The target is the small subunit of exodeoxyribonuclease VII from Helicobacter: MNKNKKNDNIKSDSFEDHLMIVQQYIEKLGDENITLHQSMEFYKEGMQTLKKAQKMLEDAKIRCQELKAQFDEQVDKKEV

The starting binder is an antibody Fv, numbered sequentially along its heavy (H:) and light (L:) chains: VH: QVQLQESGPGLVKPSETLSLTCTVSGFSISDYDHHWVRQAPGKGLEWLGVIDRDGDTEYNTPFTSRLTISVDTSKNQFSLKLSSVTAADTAVYYCARGFLPASPYWGQGTLVTVSS VL: EIVLTQSPDFQSVTPKEKVTITCRASQSVYIFLHWYQQKPDQSPKLLIKHGDTLVSGIPSRFSGSGSGTDFTLTINSLEAEDAATYYCQQTSVYPFTFGQGTKLEIK

All structures and binding changes here are computed predictions, not laboratory measurements.

With H:D33N and L:S92A, the binder is predicted to bind the target less avidly. Asparagine removes the charge of H:Asp33 in CDR-H1, which lies unfavorably near target Glu45. But L:Ser92 in CDR-L3 hydrogen-bonds to target Lys28 through both backbone and side chain, and alanine lacks the hydroxyl. That loss may outweigh the relief, though the mutant cannot be placed reliably on the target. The starting design remains the incumbent, the best so far.

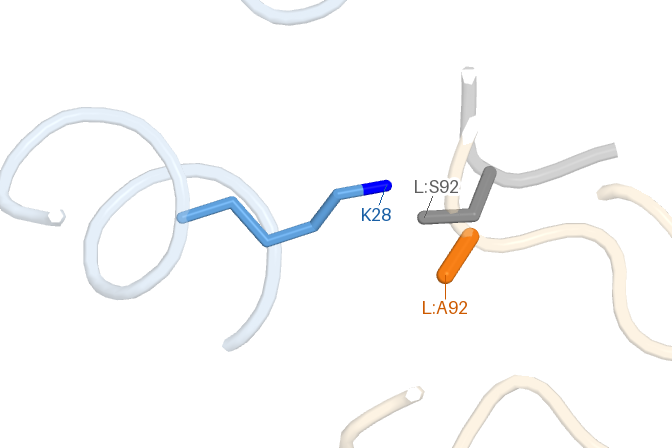
L:S92A beside target Lys28, with the old side chain gray, the new one orange and the target's residues blue. Each close-up shows one of several predicted models, with close polar atoms joined by dashes; the text counts only contacts that most of the models share.

For the mutant carrying H:D54Q and L:K49S, the predicted verdict is detrimental. H:Asp54 in CDR-H2 only grazes target Lys44 and Gln48, while the framework residue L:Lys49 forms a salt bridge with target Asp13. Serine cannot supply that charge, a plausible cause, but there is no trustworthy structure to confirm it. Both substitutions are dropped.

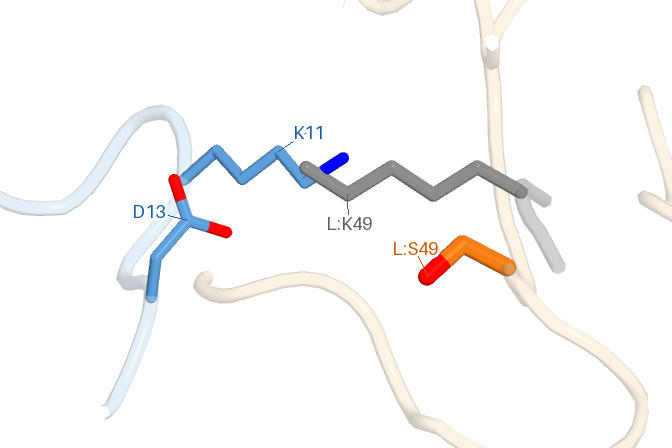
L:K49S with target Lys11 and Asp13.

Relative to the incumbent, H:P101F with L:V93W is predicted to bind better. In CDR-H3, H:Pro101 hardly reaches target Tyr25, whereas phenylalanine rests against the target's Ile21, Tyr25 and Glu45. In CDR-L3, tryptophan keeps the valine's contact with target Phe42 and adds Ile34 and Gln38. The larger rings appear to fill unused space, though H:Arg53 loses its salt bridge to target Glu45 and H:Phe99 leaves target Lys52. This mutant becomes the incumbent.

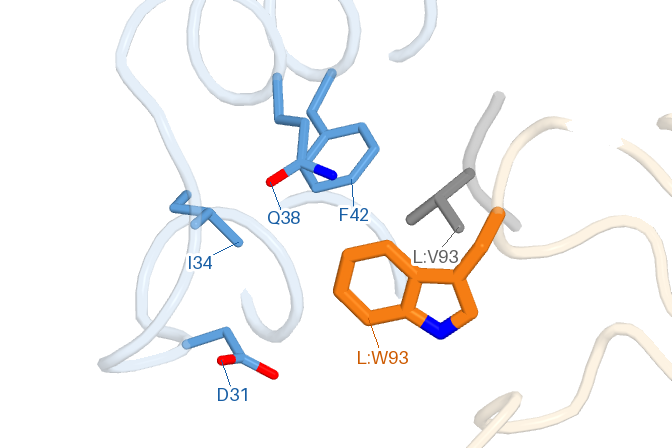
L:V93W with target Asp31, Ile34, Gln38 and Phe42.

Note that L:Y30W with L:S92Y greatly weakens predicted affinity. L:Tyr30 in CDR-L1 lies against the target's Glu27 and Lys28 and hydrogen-bonds to its Asp31, while L:Ser92 holds the same lysine. Enlarging both side chains may crowd this spot, although no dependable binding arrangement emerges. The incumbent stays.

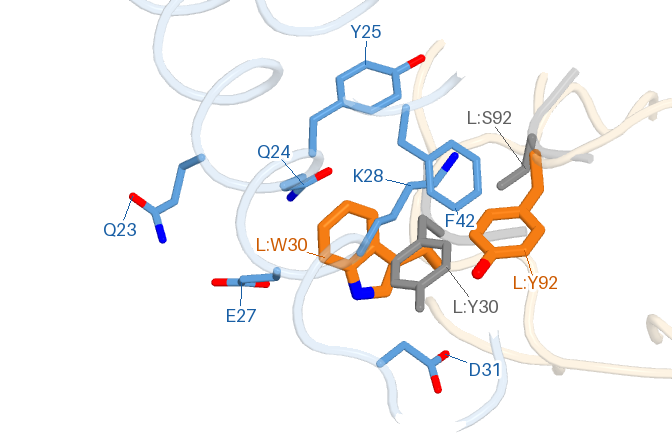
L:Y30W and L:S92Y near target Glu27, Lys28 and Asp31.

With L:F32D and L:S56Q, the binder is expected to bind far less avidly. L:Phe32 in CDR-L1 nestles among target Ile21, Gln24, Tyr25 and Lys28, whereas L:Ser56 in CDR-L2 merely brushes target Asp8. The mutant's placement is uncertain, but a small, charged carboxylate seems a poor replacement for a ring covering a helix face. Neither substitution is kept.

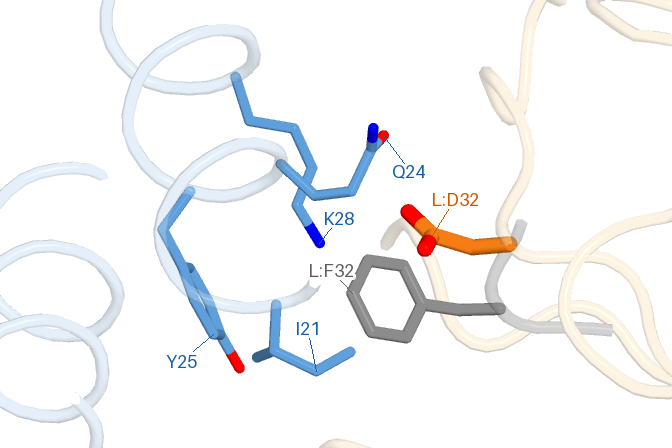
L:F32D with target Ile21, Gln24, Tyr25 and Lys28.

For H:R53D with L:S92N, the computed verdict is inconsequential. H:Arg53 in CDR-H2 touches and hydrogen-bonds to target Gln48 but sits near the like charge of target Lys52. Aspartate gives up both the bond and the repulsion, which may cancel out. L:Asn92 reproduces the serine's hydrogen bonds to target Lys28, suggesting that another small, neutral, polar residue fits there. The incumbent is unchanged.

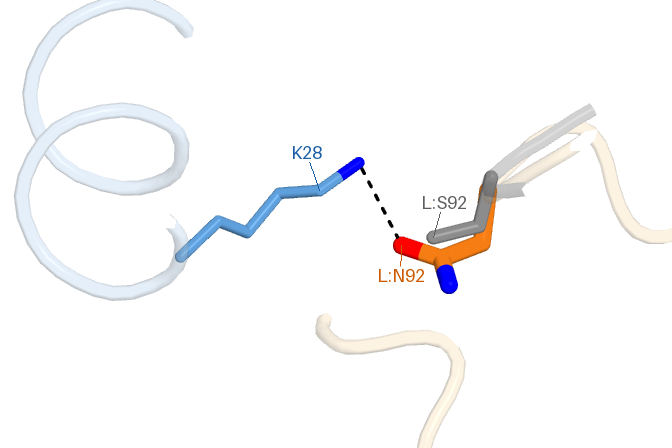
L:S92N beside target Lys28.

Compared with the incumbent, H:D54R with L:Y94T is expected to bind worse. In the incumbent, H:Asp54 forms a salt bridge with target Lys44. Arginine pairs with target Glu45 instead and keeps a hydrogen bond to Gln48, but nearby H:Asp52 also loses its bridge to the lysine. In CDR-L3, threonine gives up the contact of L:Tyr94 with target Glu41. Either loss could matter, and the pair is discarded.

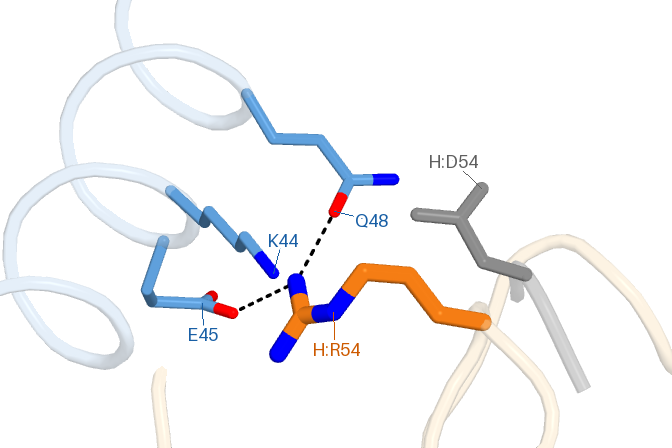
H:D54R with target Lys44, Glu45 and Gln48.

Note that L:I31N with L:S56Q sharply lowers modelled affinity. L:Ile31 in CDR-L1 leans on target Met20 and Gln24, a patch that polar asparagine probably covers poorly. No reliable complex is obtained, and since L:S56Q also figures in an earlier large drop, it cannot be cleared of blame. The incumbent stands.

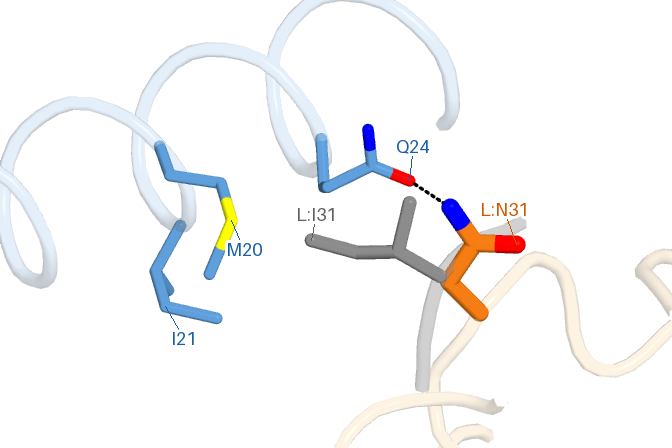
L:I31N with target Met20, Ile21 and Gln24.

With H:F99Y and L:T53S, the binder is predicted to bind more avidly. H:Phe99 in CDR-H3 already touches target His18; tyrosine keeps that contact, adds a hydrogen bond to it and reaches target Asp13. That aspartate also gains packing from H:Leu100 and a salt bridge from L:Lys49. Neither threonine nor serine at L:53 in CDR-L2 contacts the target steadily, so the new hydroxyl is a plausible, though unisolated, explanation. Both substitutions are carried forward.

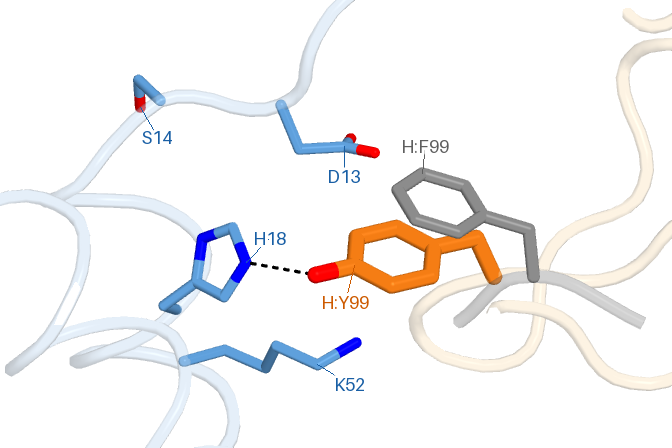
H:F99Y with target Asp13, Ser14, His18 and Lys52.

For H:D54G with L:F32V, the predicted verdict is strongly detrimental. Glycine removes the carboxylate that binds target Lys44 and Gln48, and valine is probably too short to span the target helix from Ile21 to Lys28 as L:Phe32 does. The mutant finds no convincing position on the target and is set aside.

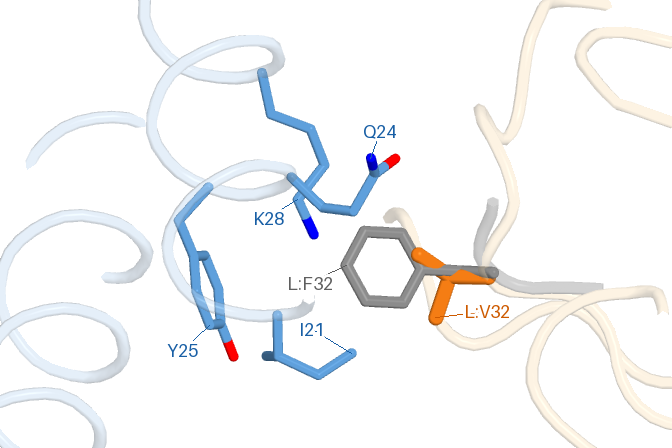
L:F32V with target Ile21, Gln24, Tyr25 and Lys28.

Relative to the incumbent, H:F101R with L:W93D is expected to bind better. H:Phe101 lies against target Tyr25 and Glu45, whereas arginine forms salt bridges with target Glu41 and Glu45. L:Trp93 covers target Asp31, Ile34 and Phe42, whereas aspartate pairs with target Lys28. Elsewhere, H:Glu58 gains a hydrogen bond to target His37, and H:Tyr105 meets target Ile10. Complementary charges seem to suit these sites, taken together, even better than bulk does. This mutant becomes the incumbent.

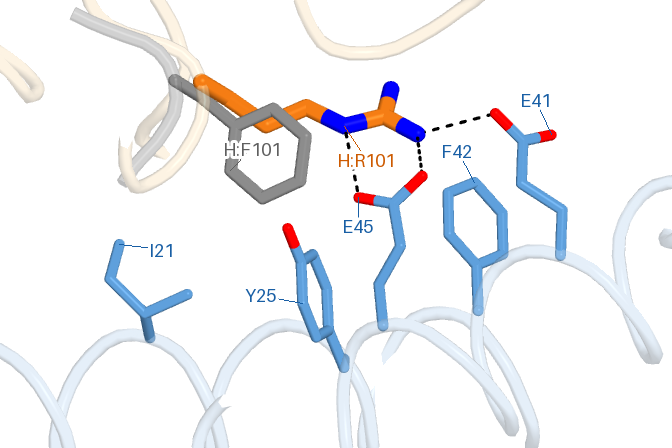
H:F101R near target Tyr25, Glu41 and Glu45.

Note that H:L100F with L:F32L greatly weakens computed affinity. H:Leu100 in CDR-H3 fits among target Asp13, His18, Ile21 and Thr49, where a rigid ring may be too large. At L:32 the exchange runs the other way, taking a ring off the target helix. With no reliable structure, the two effects remain entangled, and neither substitution is kept.

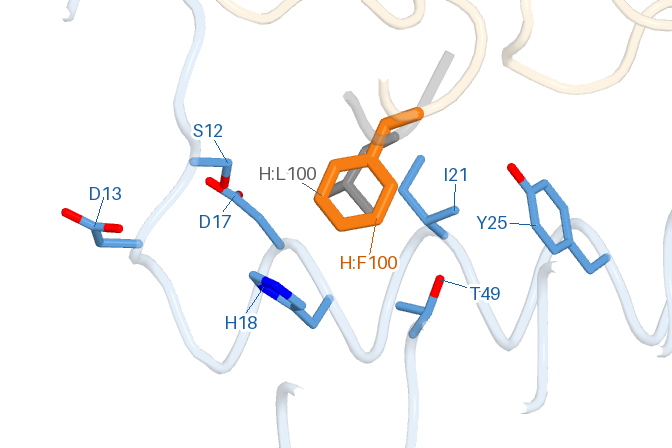
H:L100F near target Asp13, His18, Ile21 and Thr49.

With L:Y30F and L:F32L, the binder is expected to bind much less avidly. L:Phe30 still rests on target Glu27 and Lys28 but has no hydroxyl to offer target Asp31. L:Leu32 retains only a glancing contact with target Ile21, and CDR-L2 loses its hold on target Ile10 and Lys11. The shrunken contact supports the idea that L:32 needs its ring, though the missing hydrogen bond may contribute. The incumbent stays.

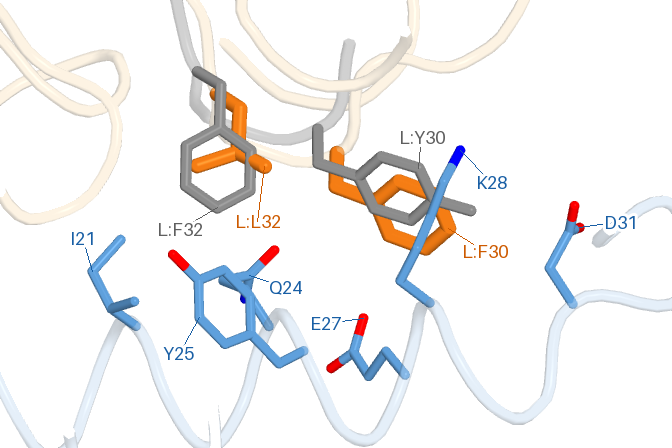
L:Y30F and L:F32L near target Ile21, Glu27, Lys28 and Asp31.

For H:E58Q with L:S92D, the modelled verdict is detrimental. In CDR-H2, glutamine loses the hydrogen bond that H:Glu58 makes to target His37. L:Asp92 replaces the serine's hydrogen bonds to target Lys28 with a salt bridge, but L:Asp93 loses its own bridge to that lysine. The adjacent acids appear to compete for one partner. The pair is dropped.

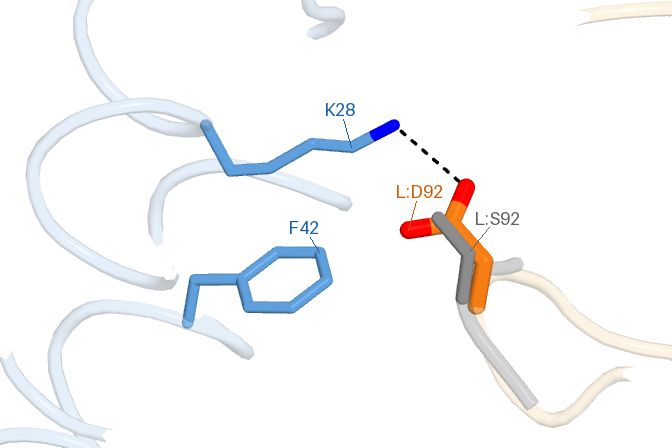
L:S92D with target Lys28 and Phe42.

Against the incumbent, L:Y30R with L:S56I is predicted to bind far worse. Arginine removes the ring and hydroxyl that meet target Glu27, Lys28 and Asp31, and brings a positive charge near the lysine. L:Ser56 by now touches target Lys11 and hydrogen-bonds to its backbone, which an isoleucine side chain cannot do. The mutant's own contacts are uncertain, and it is not retained.

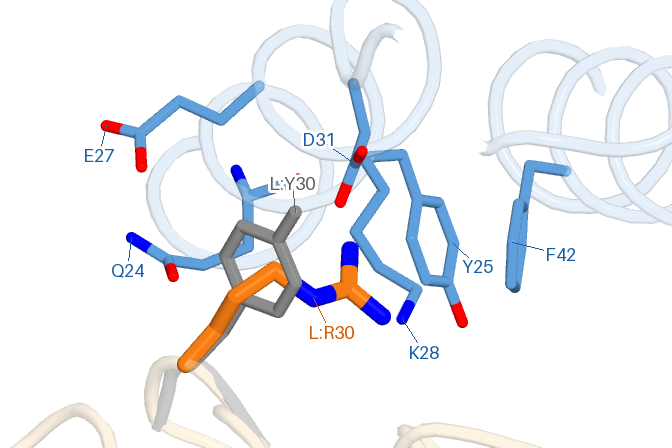
L:Y30R, laid onto the incumbent's pose, near target Glu27, Lys28 and Asp31.

Note that L:Y30W with L:Y94N weakens predicted affinity. Tryptophan lies against target Glu27, Lys28 and Asp31 but lacks the tyrosine's hydrogen bond, and the backbone of L:Ser92 lets go of the lysine. L:Asn94 trades packing against target Glu41 for a hydrogen bond. The drop is milder than when L:Y30W accompanies L:S92Y, hinting that bulk at L:92 adds to that earlier loss, although the backgrounds differ. The incumbent stands.

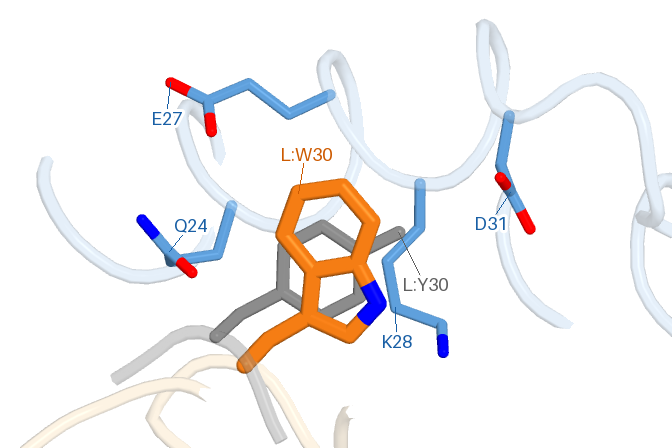
L:Y30W with target Gln24, Glu27, Lys28 and Asp31.

With H:Y105M and L:F32Y, the binder is expected to bind far less avidly. H:Tyr105 in CDR-H3 touches target Ile10 and hydrogen-bonds to its backbone; methionine makes no lasting contact. L:Tyr32 keeps target Tyr25 and reaches Phe42 but leaves Ile21, Gln24 and Lys28, as though the added hydroxyl displaces the ring. L:Ser56 also releases target Lys11. Neither substitution is carried forward.

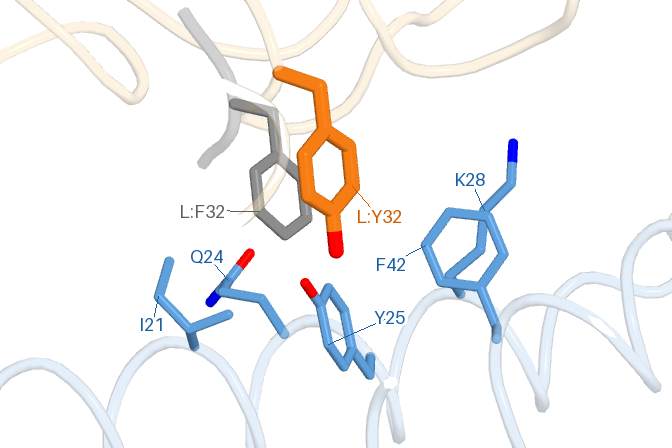
L:F32Y with target Ile21, Gln24, Tyr25, Lys28 and Phe42.

For H:L100D with H:R101Y, the computed verdict is strongly detrimental. H:Asp100 gains a salt bridge to target Lys52, but sits near the like charge of target Asp13 and gives up the leucine's contacts with His18 and Thr49. H:Tyr101 touches target Tyr25 and hydrogen-bonds to Glu45, apparently a poor exchange for the arginine's salt bridges. Neighboring H:Tyr99 also loses target His18. The incumbent is retained.

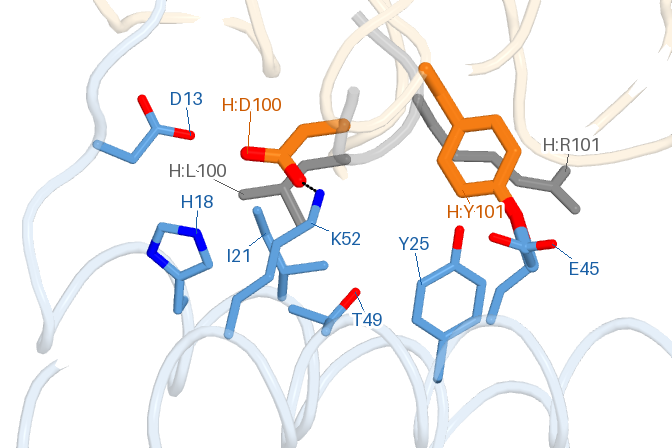
H:L100D and H:R101Y near target Asp13, His18, Tyr25, Glu45 and Lys52.

The best design overall carries H:F99Y, H:P101R, L:T53S and L:V93D. Its interface is modelled with confidence, and it is predicted to bind far better than the start: VH: QVQLQESGPGLVKPSETLSLTCTVSGFSISDYDHHWVRQAPGKGLEWLGVIDRDGDTEYNTPFTSRLTISVDTSKNQFSLKLSSVTAADTAVYYCARGYLRASPYWGQGTLVTVSS VL: EIVLTQSPDFQSVTPKEKVTITCRASQSVYIFLHWYQQKPDQSPKLLIKHGDSLVSGIPSRFSGSGSGTDFTLTINSLEAEDAATYYCQQTSDYPFTFGQGTKLEIK

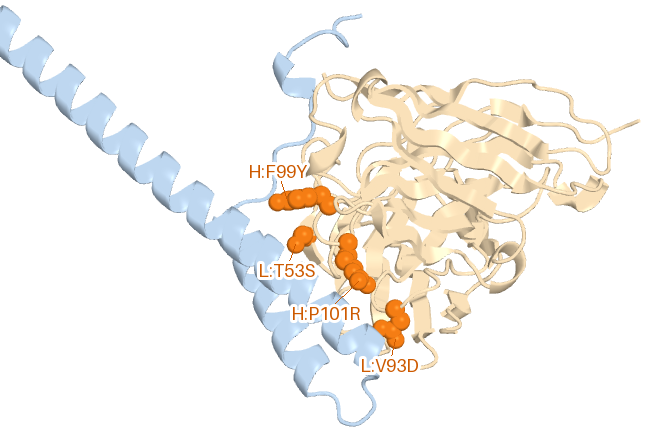
The whole final complex, with the target pale blue, the binder pale orange and the side chains that differ from the start as orange spheres.

The predictions favor a binder that covers the target helix from His18 to Lys28 with closely fitting nonpolar side chains: phenylalanine at L:32, isoleucine at L:31 and leucine at H:100. Because substitutions come in pairs, each preference is an inference. The case for L:Phe32 is strongest, since every mutant replacing it, even with tyrosine, fares far worse. Around this core, the predictions favor tyrosines that both pack and hydrogen-bond: L:Tyr30 near target Asp31, H:Tyr99 at target His18 and H:Tyr105 at target Ile10.

The target's charged and polar residues appear to want matching partners. Its Glu41 and Glu45 take H:Arg101, with L:Tyr94 alongside; its Lys44 takes H:Asp52, H:Asp54 and H:Asp56; its Asp13 takes L:Lys49; and its His37 takes H:Glu58. Target Lys28 is best served by an acid at L:93 beside a small, neutral hydrogen-bonding residue at L:92. The predictions argue against resizing the core side chains or making them polar, stripping the surrounding hydroxyls, breaking up the acidic cluster of CDR-H2, and placing bulk or a competing acid at L:92.